A phenylalanine on a short helix, next to a sheet dotted with other aromatic rings, is the landmark of this site on a DUF4426 domain-containing protein from Photobacterium. Facing it is a 65-residue helical minibinder. All structures and binding effects here are computed, and none has been tested in the lab.

Target sequence: MKQLLIAVIATISLALPAQAEQLKNIGELEVHYSTFPSTFLTADIAKNYRIQRSRYSALINVTVLDTSVEGKPAVAALVKGTARNLVGNEKNLTFREVREGDAIYYIAELSHANEERFRFNIDISRQSTSGNIQFEQTYFAE

Starting binder: SEEERRRRALVRELRRGLRELRERGGNARRVDELERFIDANGDYASYEFARIARATYRALEEEVQ

Folding the sequences together gives this model.
Amino acid sequence: MKQLLIAVIATISLALPAQAEQLKNIGELEVHYSTFPSTFLTADIAKNYRIQRSRYSALINVTVLDTSVEGKPAVAALVKGTARNLVGNEKNLTFREVREGDAIYYIAELSHANEERFRFNIDISRQSTSGNIQFEQTYFAE
Amino acid sequence: SEEERRRRALVRELRRGLRELRERGGNARRVDELERFIDANGDYASYEFARIARATYRALEEEVQ
């Protein structure tokens, strides 16, 4: 019994690296992705990004780095995707390119209800390299 | 580069502050969300994302005070 409990705890601990899956290598591309509430943005920053802050909306951010070049510079890419909730309703994600100095990233807005869970399917391609990212996230209206 | 050093120093300071904020009873869900944002973006996203994290941290800190 105690040995089984230790093995379960160790298994759970090994599952924690799944949160480090906010990075995916796709050929020479190192793709970083994250999601956060739109209310993380201050009013000034949200205005600069032309994002409407709401407790019922979240942002998905994707950054594509080229590891074949020294310094892993950010590069432009085609980023497309969908978010599907548990009852099968699917929303298209419209990613906008944002450039700030040398940074290039892609941001999409997602409306959600309180405690709504989505499965994401995001395709990234650049030149002859393409790949896919999948993850789930539950959102709260706080 | 100097910008990278400034970004890394800011991220390190924010992580320390978040640990302290959690111990002082900050909203656990929002603290966890900010920590994940920093982990995903702080070392390789733009300095702008580090600034967003700092602004969000200040708002959470004010809520505890």

That phenylalanine is the target's Phe40, and the binder approaches it with its second and third helices. Each candidate is compared with the baseline, the best design so far.

## S46P, E48L and T56A

The binder's loop residue Ser46 grazes the target, while in helix 3, Glu48 lies near target Glu100 and Thr56 rests on target Phe40. What do S46P, E48L and T56A do together?

Predicted affinity increases, and this becomes the baseline. Pro46 meets target Ala103 and Tyr105, Leu48 lies against target Ile45, Tyr49 and Glu100, and Ala56 still touches Phe40. Trading charge repulsion for hydrophobic contact plausibly helps, though no replacement can be credited alone.

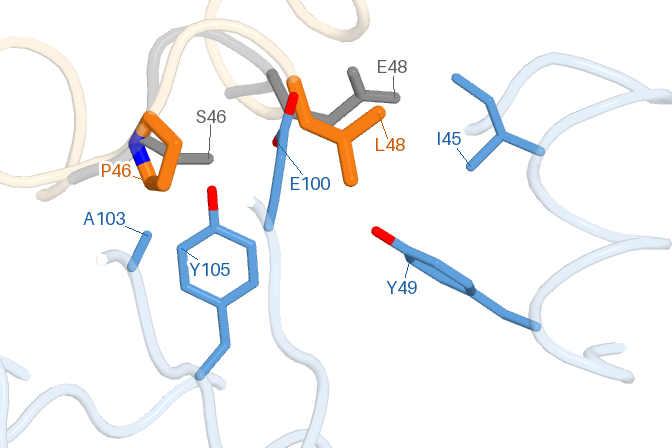
S46P and E48L, with old side chains gray, new ones orange, and target Ile45, Tyr49, Glu100, Ala103 and Tyr105 blue. The close-ups each come from a single predicted structure, whose polar contacts are dashed; a bond that most other predictions lack is treated as absent in the text.

## L34G

Binder Leu34, in helix 2, also leans on target Phe40. What happens when L34G removes its side chain?

The candidate is a poorer predicted binder. Glycine hardly reaches the ring, and binder Asn41 loses its hydrogen bond to target Asn61. Lost packing and a floppier helix probably outweigh the contacts gained elsewhere.

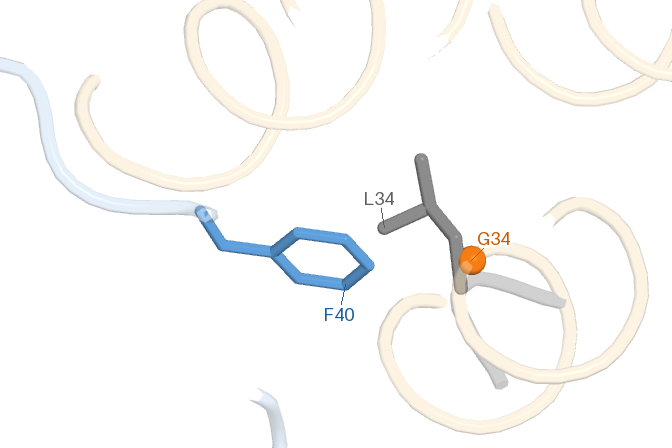
L34G beside target Phe40, with the old binder laid onto the new pose.

## Y47P

Binder Tyr47 begins helix 3 and has no lasting contact with the target. Does Y47P matter?

The calculation favors it, and it is kept. Proline only skims the target, but binder Ala40 gains a backbone-to-backbone hydrogen bond with target Gln22, and the backbone of binder Leu48 bonds to target Tyr105. Binder Asn41 loses its hydrogen bonds. Proline suits a helix's first turn and may hold its neighbors in position.

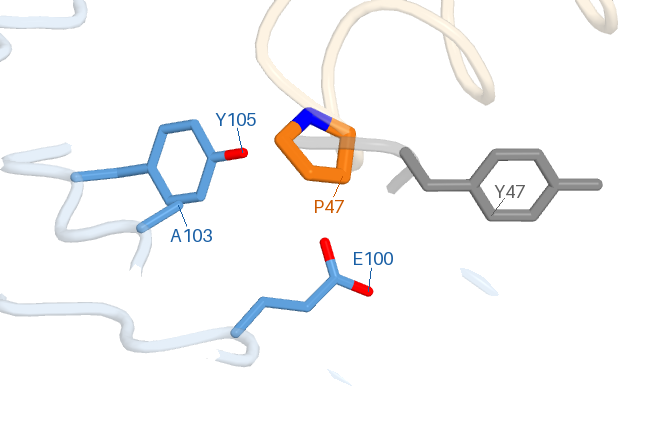
Y47P near target Glu100, Ala103 and Tyr105.

## I52V

In helix 3, binder Ile52 nestles among target Phe36, Phe40 and Leu41. How does I52V, one carbon smaller, fare?

Predicted affinity decreases. Valine keeps Phe40 and Leu41 but falls short of Phe36, suggesting that it underfills this hydrophobic patch. The backbone bond to target Gln22 also disappears.

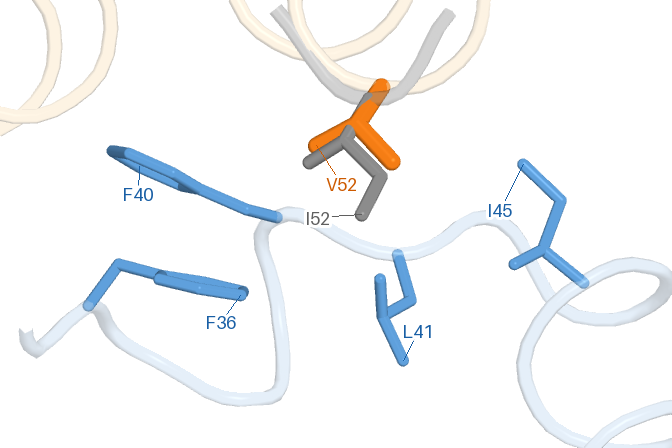
I52V among target Phe36, Phe40, Leu41 and Ile45.

## F37L, P46V and I52M

Binder Phe37, in helix 2, shares target Phe36 and Phe40 with binder Ile52, while Pro46 rests on target Tyr105. What comes of F37L, P46V and I52M, all nonpolar swaps?

The combination is strongly disfavored by the calculation. Val46 and Met52 keep their predecessors' partners, but Leu37 loses Phe40, and the bond to target Gln22 goes. The missing ring is one suspect, though the three effects cannot be separated.

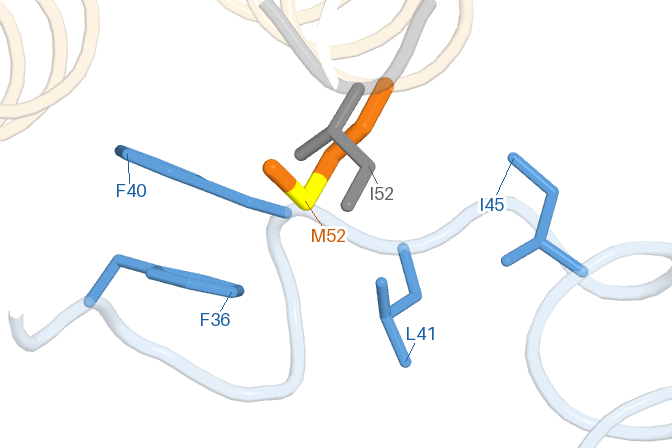
I52M among target Phe36, Phe40, Leu41 and Ile45.

## P47F, F49L and A55F

Along helix 3, binder Pro47 and Ala55 only brush the target, whereas Phe49 presses against target Phe36, Asn61 and Tyr105. What if P47F, F49L and A55F redistribute the aromatic rings?

Predicted affinity falls sharply. Phe55 reaches target Leu41 and Thr42, but neither Phe47 nor Leu49 holds a contact, and backbone bonds to target Gln22, Glu100 and Tyr105 vanish. Losing the proline, the packing at position 49, or both could be responsible.

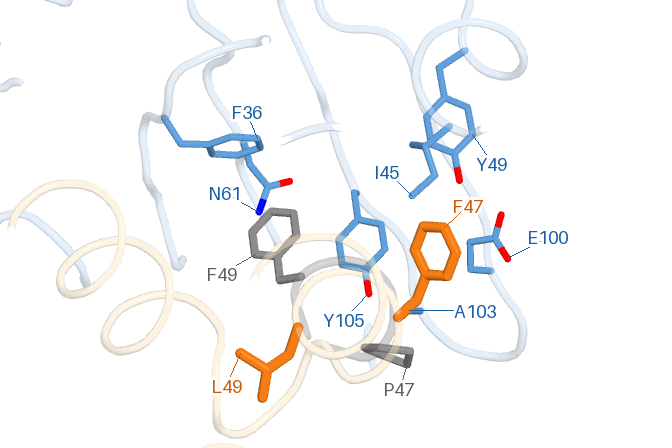
F49L and P47F with target residues including Phe36, Asn61, Glu100 and Tyr105.

## G42A

Gly42, in the binder's loop, lightly touches target Glu21. What does the extra methyl group of G42A do?

Predicted binding is about the same, so the baseline stays. Alanine finds no stable partner, and the bond to target Gln22 is lost, which suggests that this bond alone does not decide the outcome.

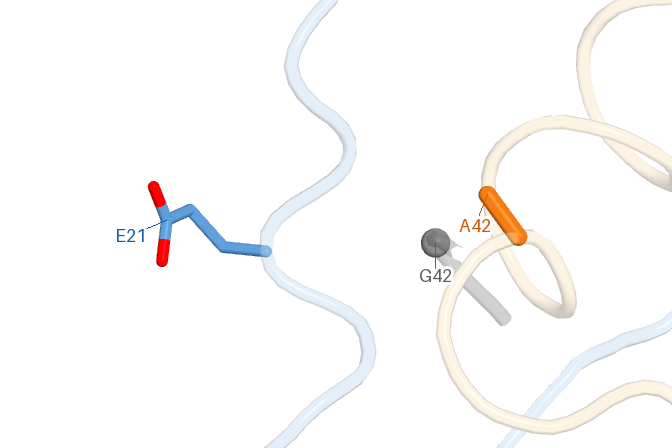
G42A near target Glu21.

## F37S, N41H and R51F

Binder Phe37 covers target Phe36 and Phe40, Asn41 skirts target Glu21, His32 and Ser34, and Arg51 forms a salt bridge with target Glu100. How do F37S, N41H and R51F play out?

This is a far poorer predicted binder, with a placement too uncertain for contacts to be read. Giving up both aromatic packing and a charge pair is a plausible cause.

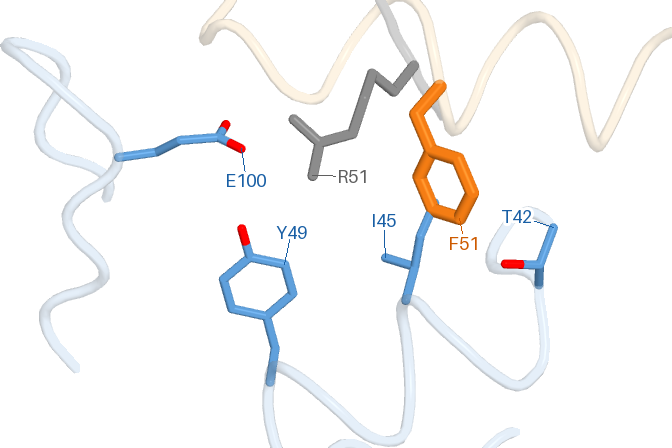
R51F laid onto the earlier design's pose, near target Thr42, Ile45, Tyr49 and Glu100.

## I52F

Binder Ile52 still sits against target Phe36, Phe40 and Leu41. What happens when I52F offers them a larger, aromatic partner?

The replacement is computed to be highly unfavorable, and no reliable binding arrangement emerges. The rigid ring probably overcrowds the patch. Together with the valine result, this points to a narrow size preference.

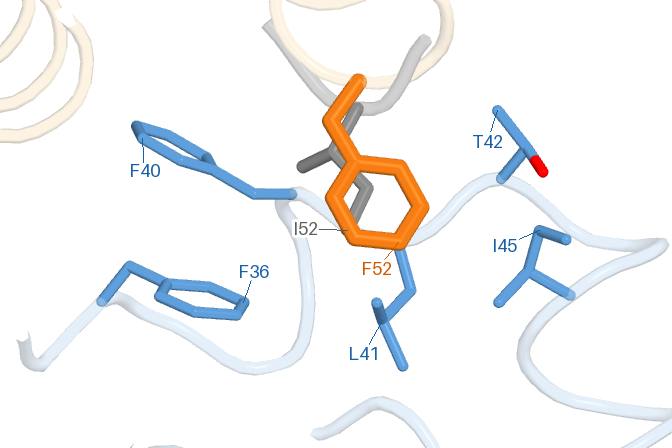
I52F with target Phe36, Phe40, Leu41, Thr42 and Ile45.

## F37Q, L48R and A56Q

Binder Phe37 and Ala56 both touch target Phe40, and Leu48 lies against target Tyr49 and Tyr105. What follows when F37Q, L48R and A56Q make all three polar?

Predicted affinity decreases greatly, and the binder cannot be placed with confidence. Burying polar groups means stripping away their water, a cost these aromatic surfaces may not repay. Each replacement's share is unknown.

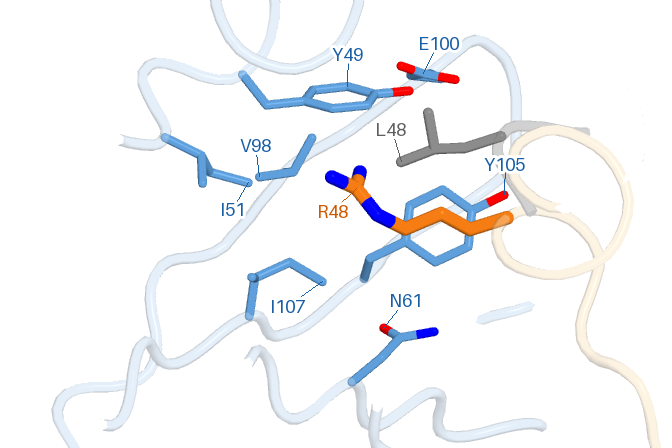
L48R with target residues including Tyr49, Glu100, Tyr105 and Ile107.

## R51Y

Binder Arg51 reaches from helix 3 to pair with target Glu100. How does R51Y, a ring in place of a charge, compare?

The calculation disfavors it. Tyrosine settles against target Thr42 and Ile45, but that packing apparently does not make up for the salt bridge.

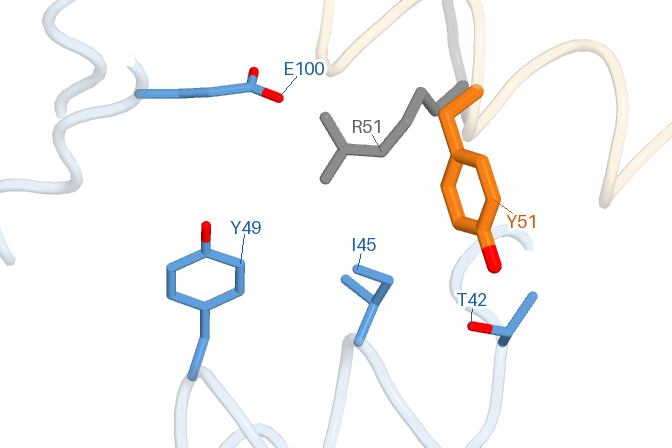
R51Y near target Thr42, Ile45, Tyr49 and Glu100.

## R30D

Binder Arg30, in helix 2, has no regular partner on the target. Does reversing its charge with R30D register?

Predicted affinity is essentially unchanged, and the baseline stands. Aspartate also stays clear of the target, which probably explains the tolerance. Neighboring Arg29 trades its salt bridge with target Glu142 for a hydrogen bond to that residue's backbone.

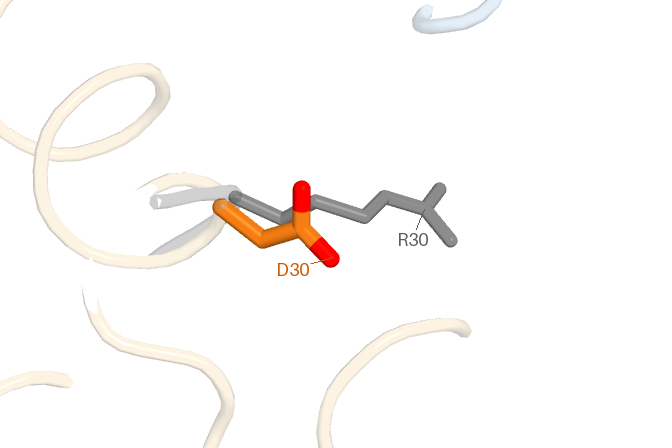
R30D, with no target residue close enough to be drawn.

## L48M

Binder Leu48 contacts target Tyr49 and Tyr105, and its backbone bonds to target Glu100 and Tyr105. What does the longer, more flexible side chain of L48M bring?

The result is a poorer predicted binder. Methionine touches both tyrosines, but the hydrogen bonds to target Tyr105 and Gln22 are lost. Leucine's branched shape may seat this stretch of backbone better.

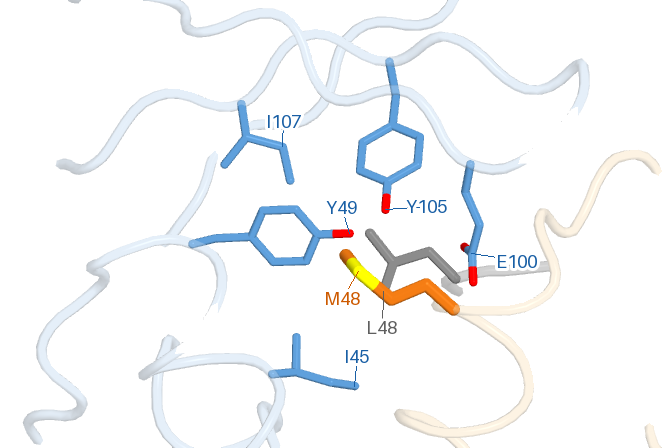
L48M among target Ile45, Tyr49, Glu100, Tyr105 and Ile107.

## R36E, F37L and P46S

Binder Arg36 just reaches target Gln137, Phe37 meets target Phe36 and Phe40, and Pro46 sits on target Tyr105. Where do R36E, F37L and P46S lead?

Predicted affinity drops steeply, and the binder shifts position. Glu36 and Ser46 hold no contacts, Leu37 again misses Phe40, and binder Tyr44 leaves target His32 and Thr63. Weakening two packing points at once may let the binder slide, although the charge reversal could contribute.

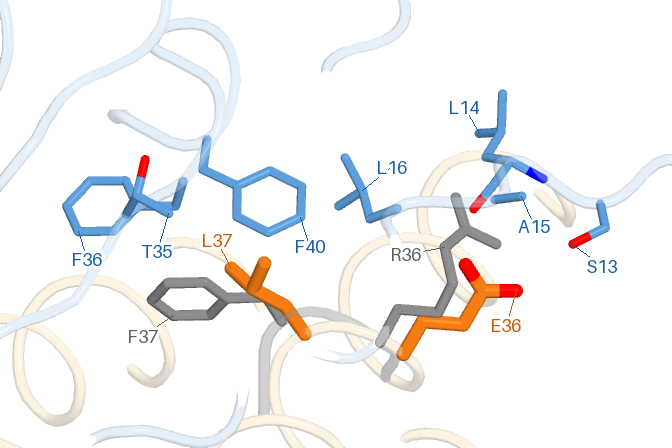
F37L and R36E with target residues including Thr35, Phe36 and Phe40, the old binder laid onto the new pose.

## A59Q

Farther along helix 3, binder Ala59 makes no consistent contact. What changes with the longer, polar side chain of A59Q?

It is computed to be favorable and joins the baseline. Glutamine hydrogen-bonds to the backbone of target Thr39, apparently spanning a gap that alanine cannot. The gain comes even though binder Phe37 slips off target Phe40.

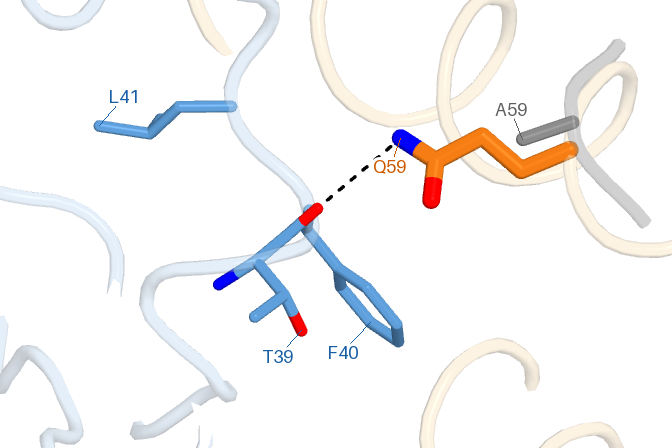
A59Q beside target Thr39, Phe40 and Leu41.

## F49M

Binder Phe49 faces the target's sheet at Phe36, Asn61 and Tyr105. What is the effect of exchanging its ring for a flexible chain in F49M?

The candidate is a better predicted binder and is kept. Methionine retains all three partners, while binder Phe37 regains target Phe40 and, along with binder Asn41, engages target Ser34. The backbone bond to target Glu100 is lost. A more adaptable side chain may let helix 2 settle more snugly.

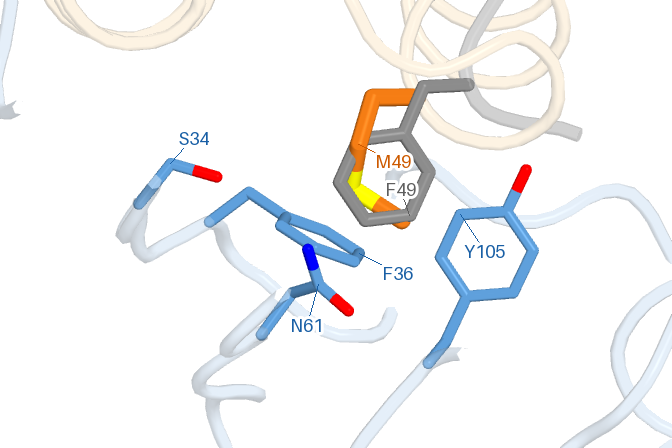
F49M among target Ser34, Phe36, Asn61 and Tyr105.

## What this target wants

The best design carries S46P, Y47P, E48L, F49M, T56A and A59Q. It is a far better predicted binder than the start, with a confidently modeled interface.

Its sequence: SEEERRRRALVRELRRGLRELRERGGNARRVDELERFIDANGDYAPPLMARIARAAYRQLEEEVQ

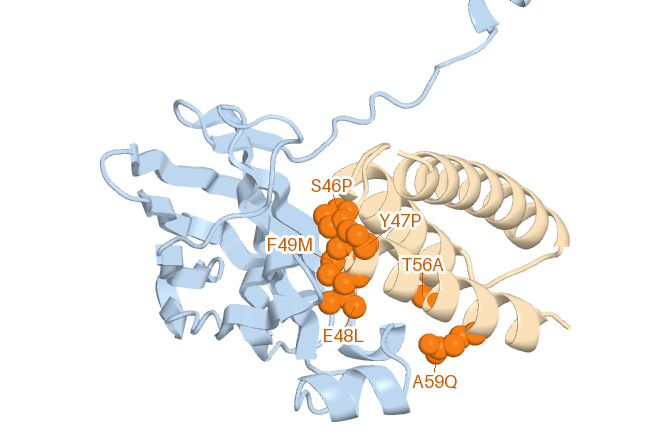
The whole final complex, with the target pale blue, the binder pale orange, and side chains that differ from the start as orange spheres.

The predictions favor a closely fitted hydrophobic center. Around target Phe36 and Phe40, that means binder Leu34, Ile52 and probably Phe37, which is only ever replaced alongside other residues. Near target Tyr105, they favor a branched leucine at binder position 48 and a flexible methionine at 49, with Pro47 starting the helix. Binder Pro46 and Ala56 fit too, though neither is tested alone.

At the edges, they favor long polar side chains with specific partners: Arg51 for target Glu100, and Gln59 for the backbone of target Thr39 and Phe40. Binder positions 30 and 42 tolerate the replacements tried. The calculations argue against stripping the side chain from position 34, shrinking or enlarging 52, giving up the salt bridge at 51, or turning several central positions polar at once.